An antibody Fv against a PepSY-like domain protein

The target was a beta-lactamase-inhibitor-like PepSY-like domain-containing protein, possibly just one domain of it. The site spanned a helix, strands and loops, with hydrophobic side chains lying among lysines and aspartates.

Target sequence: MKKVVLTIAIILGGLTAQAFTPAANQSKIIKIAQEEYKEIEVSKLPTAVTDAVQKDFAGAKISKAYVNEKGEYKLEISKDGAEKTLYADKDGNWIKKQ

Starting antibody: VH: QVQLQESGPGLVAPSQSLSITCTVSGFSLTVYPVNWVRQPPGKGLEWLGMIFDEEYIDYNSALKSRLSISKDNSKSQVFLKMNSLHTDDTARYYCARQRLGLLDYWGQGTTVTVSS VL: DIVLTQSPASLSASVGETVTITCRASGNINGYLAWYQQKQGKSPQLLVYYANKLEDGVPSRFSGSGSGTQYSLKINSLQPDDFGSYYCQHFYDFPFTFGGGTKLEIK

Predicted starting complex, target first:
């Protein structure tokens, strides 16, 4: 009884949102968090990603790099004064823009 | 299976414009650059240009003023346009897929003859 | 632009001979060089990439070598299927460029 009462009180006292969040909403929240890109140093990019930029887009410079929890990379690059965004997986394959 | 197929006008008069369509299948234009290459009769290969998207296009330096490359991702088509044609533009025109700088799949090519 | 000078422009050889084709770049291309084979009336096909790596399905009698500005394609023990044209191409910088080609003919 005391552990069950404490558990119920924690769940109810924890804003009940965690206890009553539908499984579909939790799945959506987890998916959004996995797709959120966080900035990393360019030096932390996989060699396969930097290699793909060099080989497919000769002369381009990577100015900013980001990674999400799925292991996908977002690259801000410049080439001939134009800036643009590329997306790649950890193996240096280009992927569709999100 | 990856395929590329060129379709062009065949015969074009001098001073007119050339338009060639490359239709691709087995891969997405959103993730692979496509290149254009031509070959005059009995001569070598000449690189014309590359497109990844509308902001990533590069051209042969000598032909740049006459060339335009574009694409339509939803139709899986890449377009080559060349203005102010001369008889020297007579060639077989190829499109090819780019992967890590390499032209790994080629179309069969389409012959364009520039003649009066 | 980087210019690739290919030698020889044409070459006659017999089945079973060994031949070497050279490709000289006007500037350092760091091994960013490919070799393409084109048989009569056909589209080019990737043969060797990154100077010395064979594309899948290419016989081991083909070999690429070189670094910096000087590159070679060697074909040991020529077979009838090896006759055609060979082109080097760099992808070190835009524009990409091809060598002038080497036509390999049966003697």
């Amino acid at each position: 009884m005391k552990k069950v009462v404490l558990t119920i009180a924690i769940i109810l006292g924890g804003l009940t949102a965690q206890a009553f969040t539908p499984a579909a909403n939790q799945s959506k929240i987890i998916k959004i968090a996995q797709e959120e890109y966080k900035e990393i140093e360019v030096s932390k990019l996989p060699t396969a990603v930097t290699d793909a930029v060099q080989k497919d887009f000769a002369g381009a410079k990577i100015s900013k790099a980001y990674v999400n929890e799925k292991g996908e990379y977002k690259l801000e690059i410049s080439k001939d004064g134009a800036e643009k965004t590329l997306y790649a997986d950890k193996d240096g394959n280009w992927i569709k823009k999100q | 299976q990856v395929q590329l197929q060129e379709s062009g006008p065949g015969l074009v008069a001098p001073s007119q414009s050339l338009s060639i369509t490359c239709t691709v299948s087995g891969f997405s234009l959103t993730v692979y650059p496509v290149n254009w290459v031509r070959q005059p009769p009995g001569k070598g290969l000449e690189w014309l240009g590359m497109i990844f998207d509308e902001e990533y296009i590069d051209y042969n330096s000598a032909l740049k003023s006459r060339l335009s490359i574009s694409k339509d991702n939803s139709k899986s088509q890449v377009f080559l346009k060349m203005n102010s044609l001369h008889t020297d533009d007579t060639a077989r025109y190829y499109c090819a897929r780019q992967r890590l700088g390499l032209l790994d799949y080629w179309g069969q090519g389409t012959t364009v003859t520039v003649s009066s | 632009d980087i210019v690739l000078t290919q030698s020889p422009a044409s070459l006659s050889a017999s089945v079973g001979e060994t031949v070497t084709i050279t490709c000289r770049a006007s500037g350092n291309i760091n091994g960013y060089l490919a070799w393409y084979q084109q048989k009569q009336g056909k589209s080019p096909q990737l043969l060797v990439y990154y100077a010395n790596k064979l594309e899948d399905g290419v016989p081991s009698r083909f070999s690429g070598s070189g670094s910096g500005t000087q590159y070679s394609l060697k074909i040991n023990s020529l077979q009838p299927d090896d006759f055609g044209s060979y082109y080097c191409q760099h992808f070190y910088d835009f524009p990409f460029t091809f060598g002038g080609g080497t036509k390999l003919e049966i003697k």

All structures and binding effects here were computed, and none was measured. Numbering runs sequentially along each chain.

At the start, heavy Phe52, heavy Tyr56 and light Phe94 gathered around target Phe57. Heavy Gln98, Leu100 and Gly101, in CDR-H3, hydrogen bonded to target Asp56, while light Tyr32 and Tyr50 lay against target Lys55. This design was the first baseline.

The first variant paired heavy Y56F with heavy R99A and scored far below it. Heavy Tyr56, in CDR-H2, had rested against target Phe57, Ile77, Lys79 and Lys84, whereas heavy Arg99 had only grazed target Asp56 and Asn93. No reliable pose emerged, and the loss of the hydroxyl could not be separated from that of the arginine.

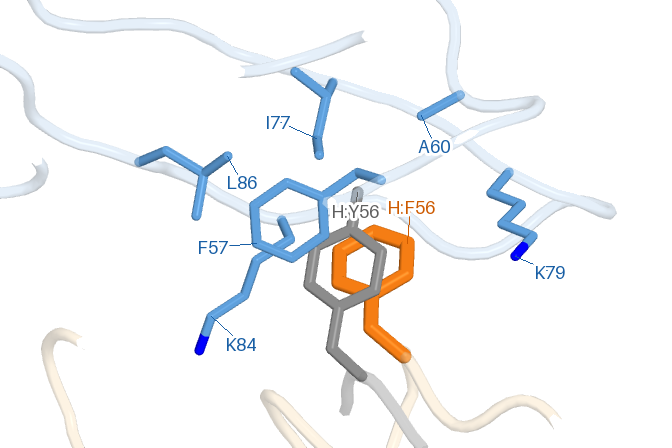
Heavy Y56F is shown near target Phe57, Ile77 and Lys84, with the old side chain gray, the new one orange and target residues blue. Throughout, dashed lines are the polar contacts of just the one model drawn; some don't hold up in repeat predictions, and the text doesn't count them.

Heavy S28A with heavy Y56R gave a much poorer predicted binder, which could not be placed with confidence. Heavy Ser28, in CDR-H1, had made no lasting contact. Suspicion therefore fell on the arginine, which traded an aromatic ring for a positive charge near target Lys79 and Lys84.

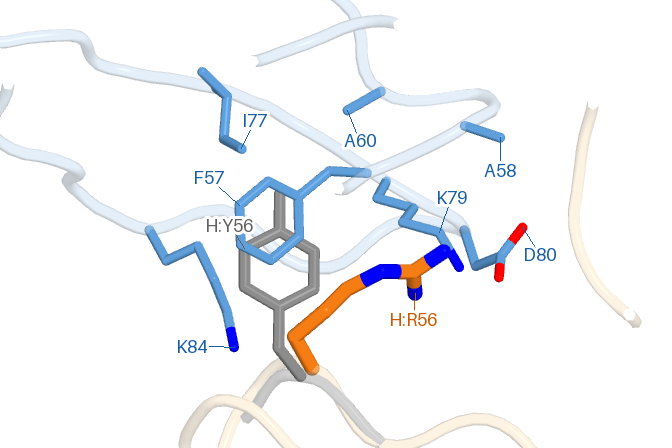
Heavy Y56R is overlaid on the earlier pose beside target Phe57, Lys79 and Lys84.

Heavy S28L and light F91L together were expected to hurt badly. Light Phe91, in CDR-L3, had only brushed target Lys55 and Ala58, and heavy Ser28 had no steady partner, so the contacts did not explain why the pose became uncertain.

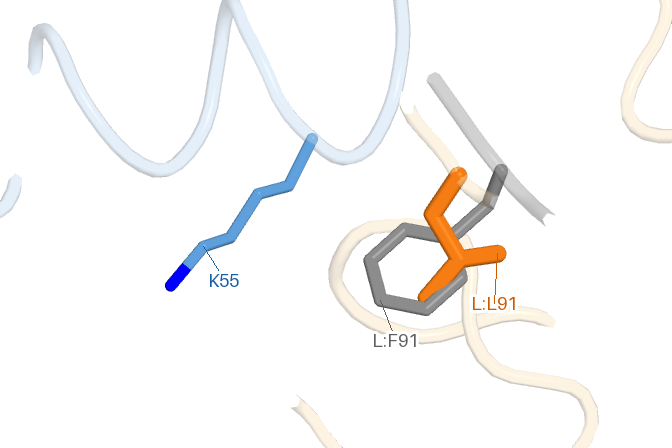
Light F91L is overlaid on the earlier pose near target Lys55.

Next came heavy L100H, light Y32E and light Y50D, which scored about level with the baseline and were not kept. The histidine preserved the leucine's contacts and added a hydrogen bond to the backbone of target Gly92. Light Asp50 formed a salt bridge with target Lys55, and light Phe91 settled against that lysine. However, light Glu32 gave up the tyrosine's packing and its hydrogen bond to target Gln54, and heavy Gly101 lost its backbone bond to target Lys55. Gains and losses may have cancelled.

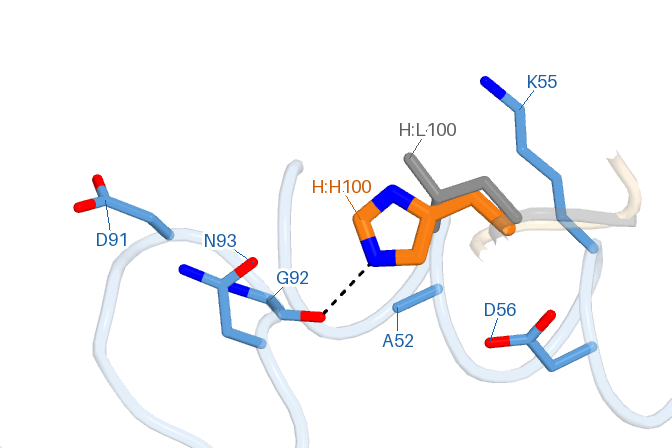
Heavy L100H is shown with target Ala52, Lys55, Asp56 and Gly92.

Heavy Y56D alone made the antibody far less likely to bind, by the model, and left no dependable pose. An acid might seem suited to the nearby target lysines, but a short, charged side chain probably could not replace a ring covering target Phe57 and Ile77.

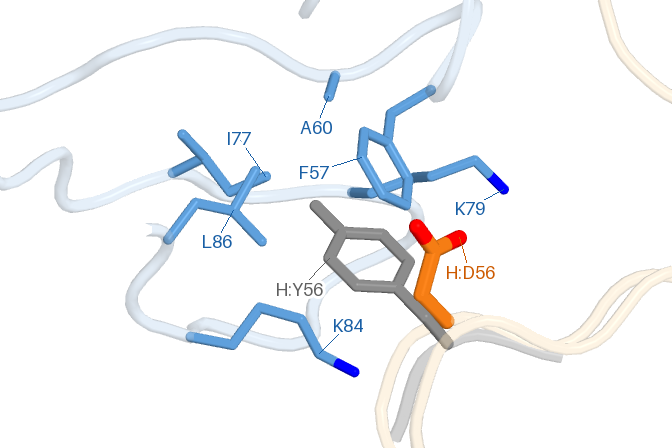
Heavy Y56D is superimposed on the earlier pose near target Phe57, Ile77, Lys79 and Lys84.

Heavy T30S, in CDR-H1, was predicted to make little difference, and the baseline stayed. Removing the methyl group nearly erased the contact with target Lys96, suggesting that this contact mattered little.

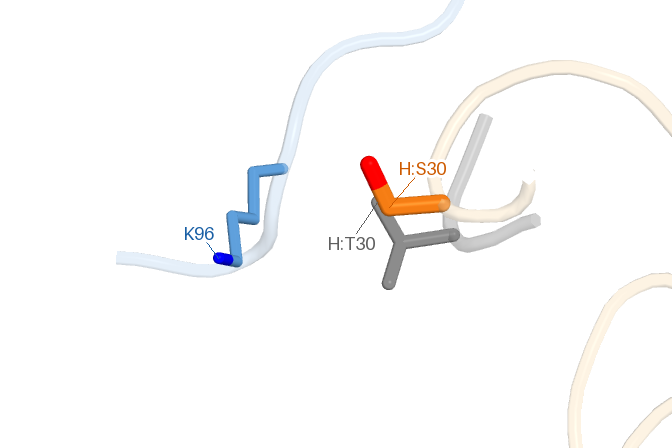
Heavy T30S is shown beside target Lys96.

Light D93S, in CDR-L3, scored above the baseline and was carried forward. Both aspartate and serine only skimmed target Ala58. Shedding a negative charge may have helped, but the contacts offered no explanation.

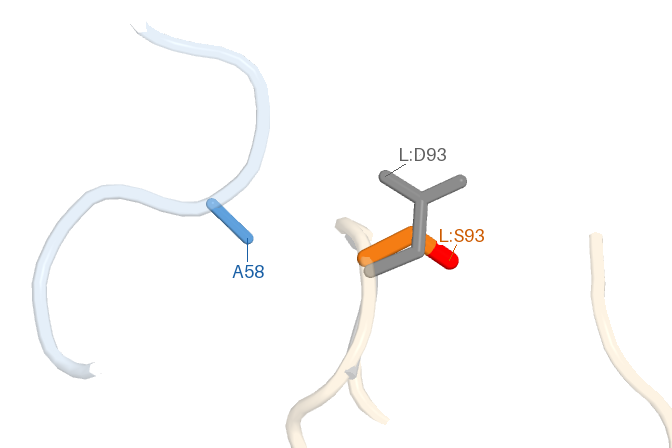
Light D93S is shown beside target Ala58.

At the same position, light S93N was expected to hurt, so serine remained. Asparagine made the same glancing contact with target Ala58. Since it is also neutral, charge alone could not account for both results, and perhaps the smaller serine suited the loop.

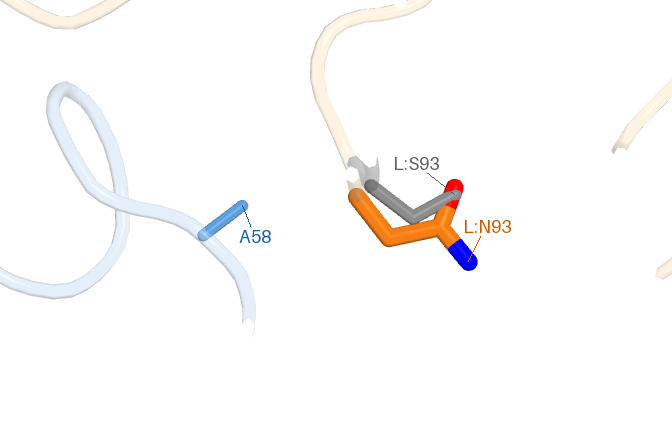
Light S93N appears next to target Ala58.

Heavy V31N with heavy D58E produced a better predicted binder, and both changes joined the baseline. Where the valine had leaned on target Trp94 and Ile95, the asparagine hydrogen bonded to that tryptophan's backbone. In CDR-H2, the longer glutamate kept the salt bridge to target Lys79 and, in this structure, avoided the like charge of target Asp80. Either change could have outweighed the packing lost between heavy Thr30 and target Lys96, and between light Phe94 and target Lys79.

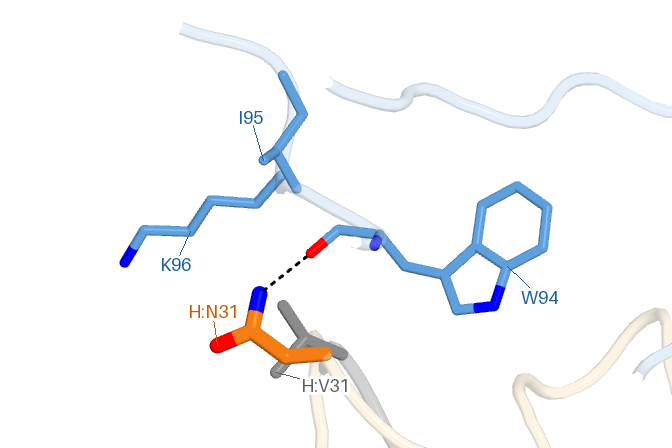
Heavy V31N is shown with target Trp94, Ile95 and Lys96.

A variant carrying heavy E55Q, heavy Y56Q and light F94Y scored far below this baseline and had no trustworthy pose. Heavy Glu55 had bonded to target Lys84 through its own backbone, which glutamine could also offer. Likelier causes were the missing ring at heavy 56 or the new hydroxyl at light 94, where phenylalanine had met target Phe57 and Ala58.

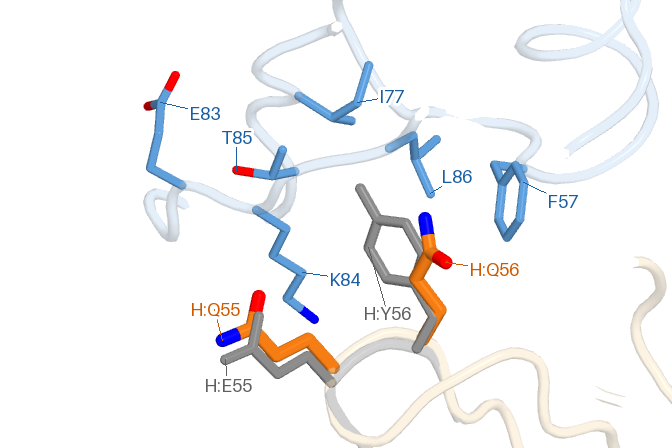
Heavy Y56Q and E55Q are overlaid on the earlier pose near target Phe57, Ile77 and Lys84.

With heavy T30Q, E55D and G101Q, binding was much less likely, by the model, and the pose was unresolved. Heavy Thr30 had been marginal, and heavy Glu55 had bonded through its backbone. Heavy Gly101 had held its backbone close enough to hydrogen bond with target Lys55 and Asp56. A side chain there may have disturbed that approach, though it was not tested alone.

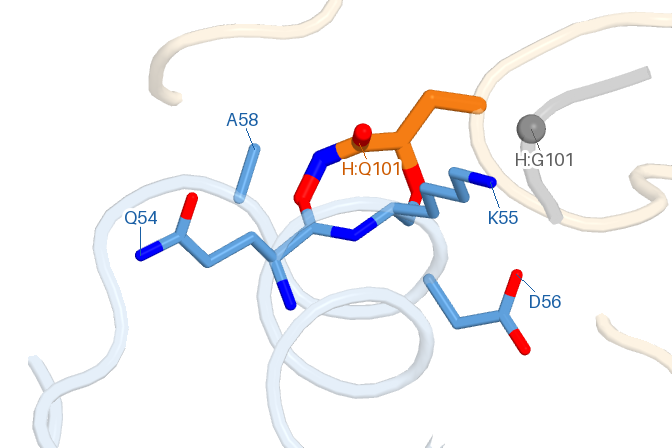
Heavy G101Q is shown with target Gln54, Lys55 and Asp56.

Heavy E55L, Y56F and L100M made a poorer predicted binder. Heavy Leu55 lay against target Lys84 without the former backbone hydrogen bond. Heavy Phe56 stayed on target Phe57, now joined by heavy Pro33, but exchanged target Ile77 and Lys84 for Lys79 and Leu86. Heavy Met100 gained target Asp51 and lost Lys55. The missing hydrogen bond was one plausible cost among these shifts.

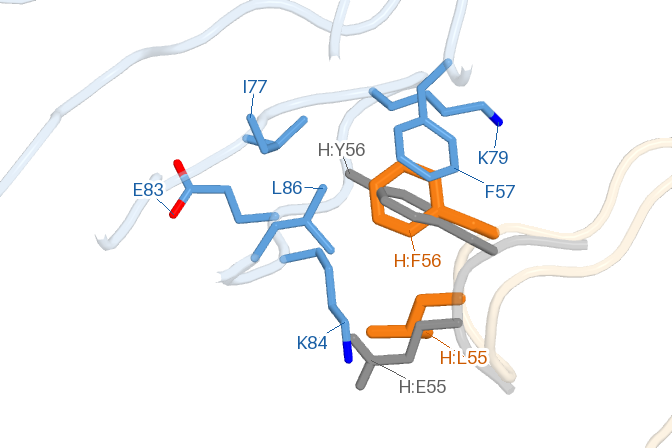
Heavy Y56F and E55L are shown among target Phe57, Lys79, Lys84 and Leu86.

Heavy F52Y with light Y92N scored on a par with the baseline, and neither was adopted. In CDR-H2, the new tyrosine covered target Phe57, Leu86 and Trp94 just as the phenylalanine had, so there seemed to be room for a hydroxyl. Light position 92 only grazed target Ala58 with either side chain.

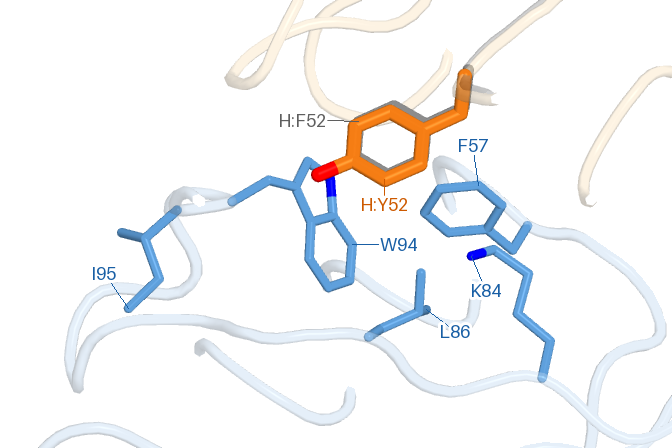
Heavy F52Y is shown with target Phe57, Leu86 and Trp94.

Heavy Y56F, combined with light F91S and F96Y, was expected to help, and all three entered the baseline. Heavy Phe56 retained target Phe57, Ile77 and Lys84 and added Leu86, a fitting neighbor for a nonpolar ring. In CDR-L3, light Ser91 lost a faint contact with target Lys55, and light Tyr96 gained one with target Asp56. Heavy Thr30 also returned to target Lys96. Because heavy Y56F had appeared in two losing variants, the accompanying changes evidently mattered, and no single change could take the credit.

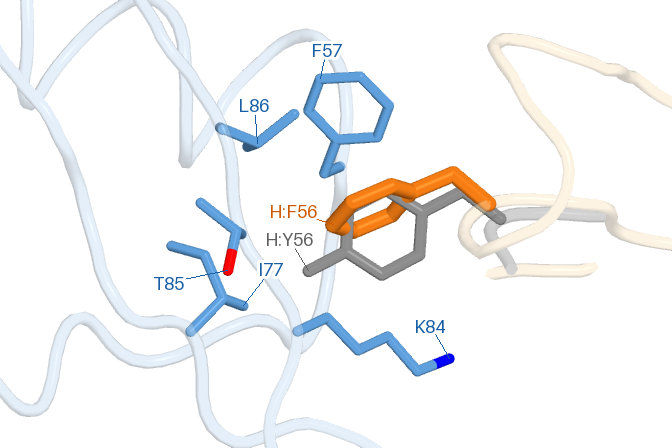
Heavy Y56F is shown among target Phe57, Ile77, Lys84 and Leu86.

Heavy G101L, light Y50Q and light S93V yielded a far poorer predicted binder, which sat in a different pose. Heavy Leu101 lay against target Ile29, Ile30 and Ala33, and the glycine's backbone bonds to target Lys55 and Asp56 were gone. Light Gln50 left target Lys55 for faint contacts with Ala33 and Glu69, while light Val93 skimmed target Gln26 instead of Ala58. Bulk at heavy 101 was again a suspect, though the other changes could have contributed.

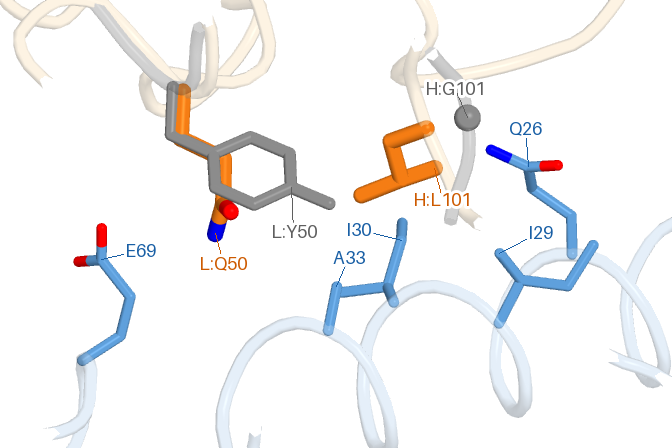
Heavy G101L and light Y50Q are shown near target Ile29, Ile30, Ala33 and Glu69, with the previous antibody overlaid on the new pose.

Heavy L100M alone was expected neither to help nor to hurt appreciably, and leucine stayed. Methionine kept the packing against target Ala52 and Lys55 and the backbone bond to target Asp56. It also reached target Asp51, while heavy Arg99 lost a hydrogen bond to target Asn93.

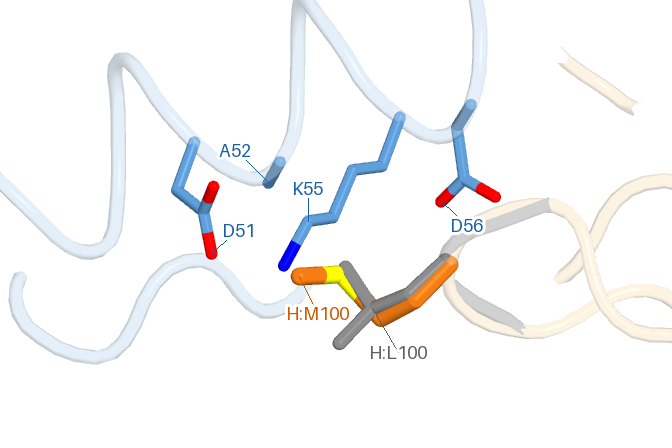
Heavy L100M is shown with target Asp51, Ala52, Lys55 and Asp56.

The best design therefore carried heavy V31N, Y56F and D58E, with light F91S, D93S and F96Y. It scored far above the start, and its interface was predicted with confidence.

Final antibody: VH: QVQLQESGPGLVAPSQSLSITCTVSGFSLTNYPVNWVRQPPGKGLEWLGMIFDEEFIEYNSALKSRLSISKDNSKSQVFLKMNSLHTDDTARYYCARQRLGLLDYWGQGTTVTVSS VL: DIVLTQSPASLSASVGETVTITCRASGNINGYLAWYQQKQGKSPQLLVYYANKLEDGVPSRFSGSGSGTQYSLKINSLQPDDFGSYYCQHSYSFPYTFGGGTKLEIK

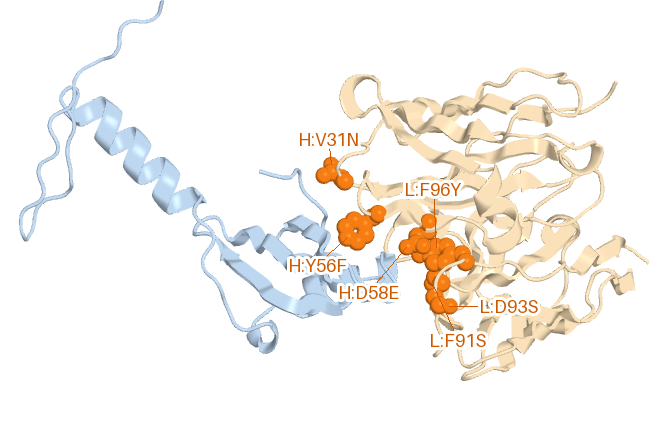
The final complex is shown with the target pale blue, the antibody pale orange and the changed side chains as orange spheres.

Overall, the predictions favored aromatic rings at heavy 52, heavy 56 and light 94, clustered around target Phe57. Every variant that put arginine, aspartate or glutamine at heavy 56 scored far below its baseline. They also favored glycine at heavy 101, whose backbone met target Lys55 and Asp56. Both variants with a side chain there fared badly, although each carried other changes. Nearby, heavy Gln98 bonded to target Asp56, light Tyr32 and Tyr50 covered target Lys55, and heavy 100 tolerated leucine, methionine or histidine.

Around that core, the preferred model had acids facing target lysines, with heavy Glu58 at Lys79 and heavy Asp53 and Glu55 at Lys97, while heavy Asn31 bonded to the backbone of target Trp94. Serine was favored at light 93, for reasons the contacts did not reveal. By these predictions, the main things to avoid were losing the ring at heavy 56 and adding bulk at heavy 101.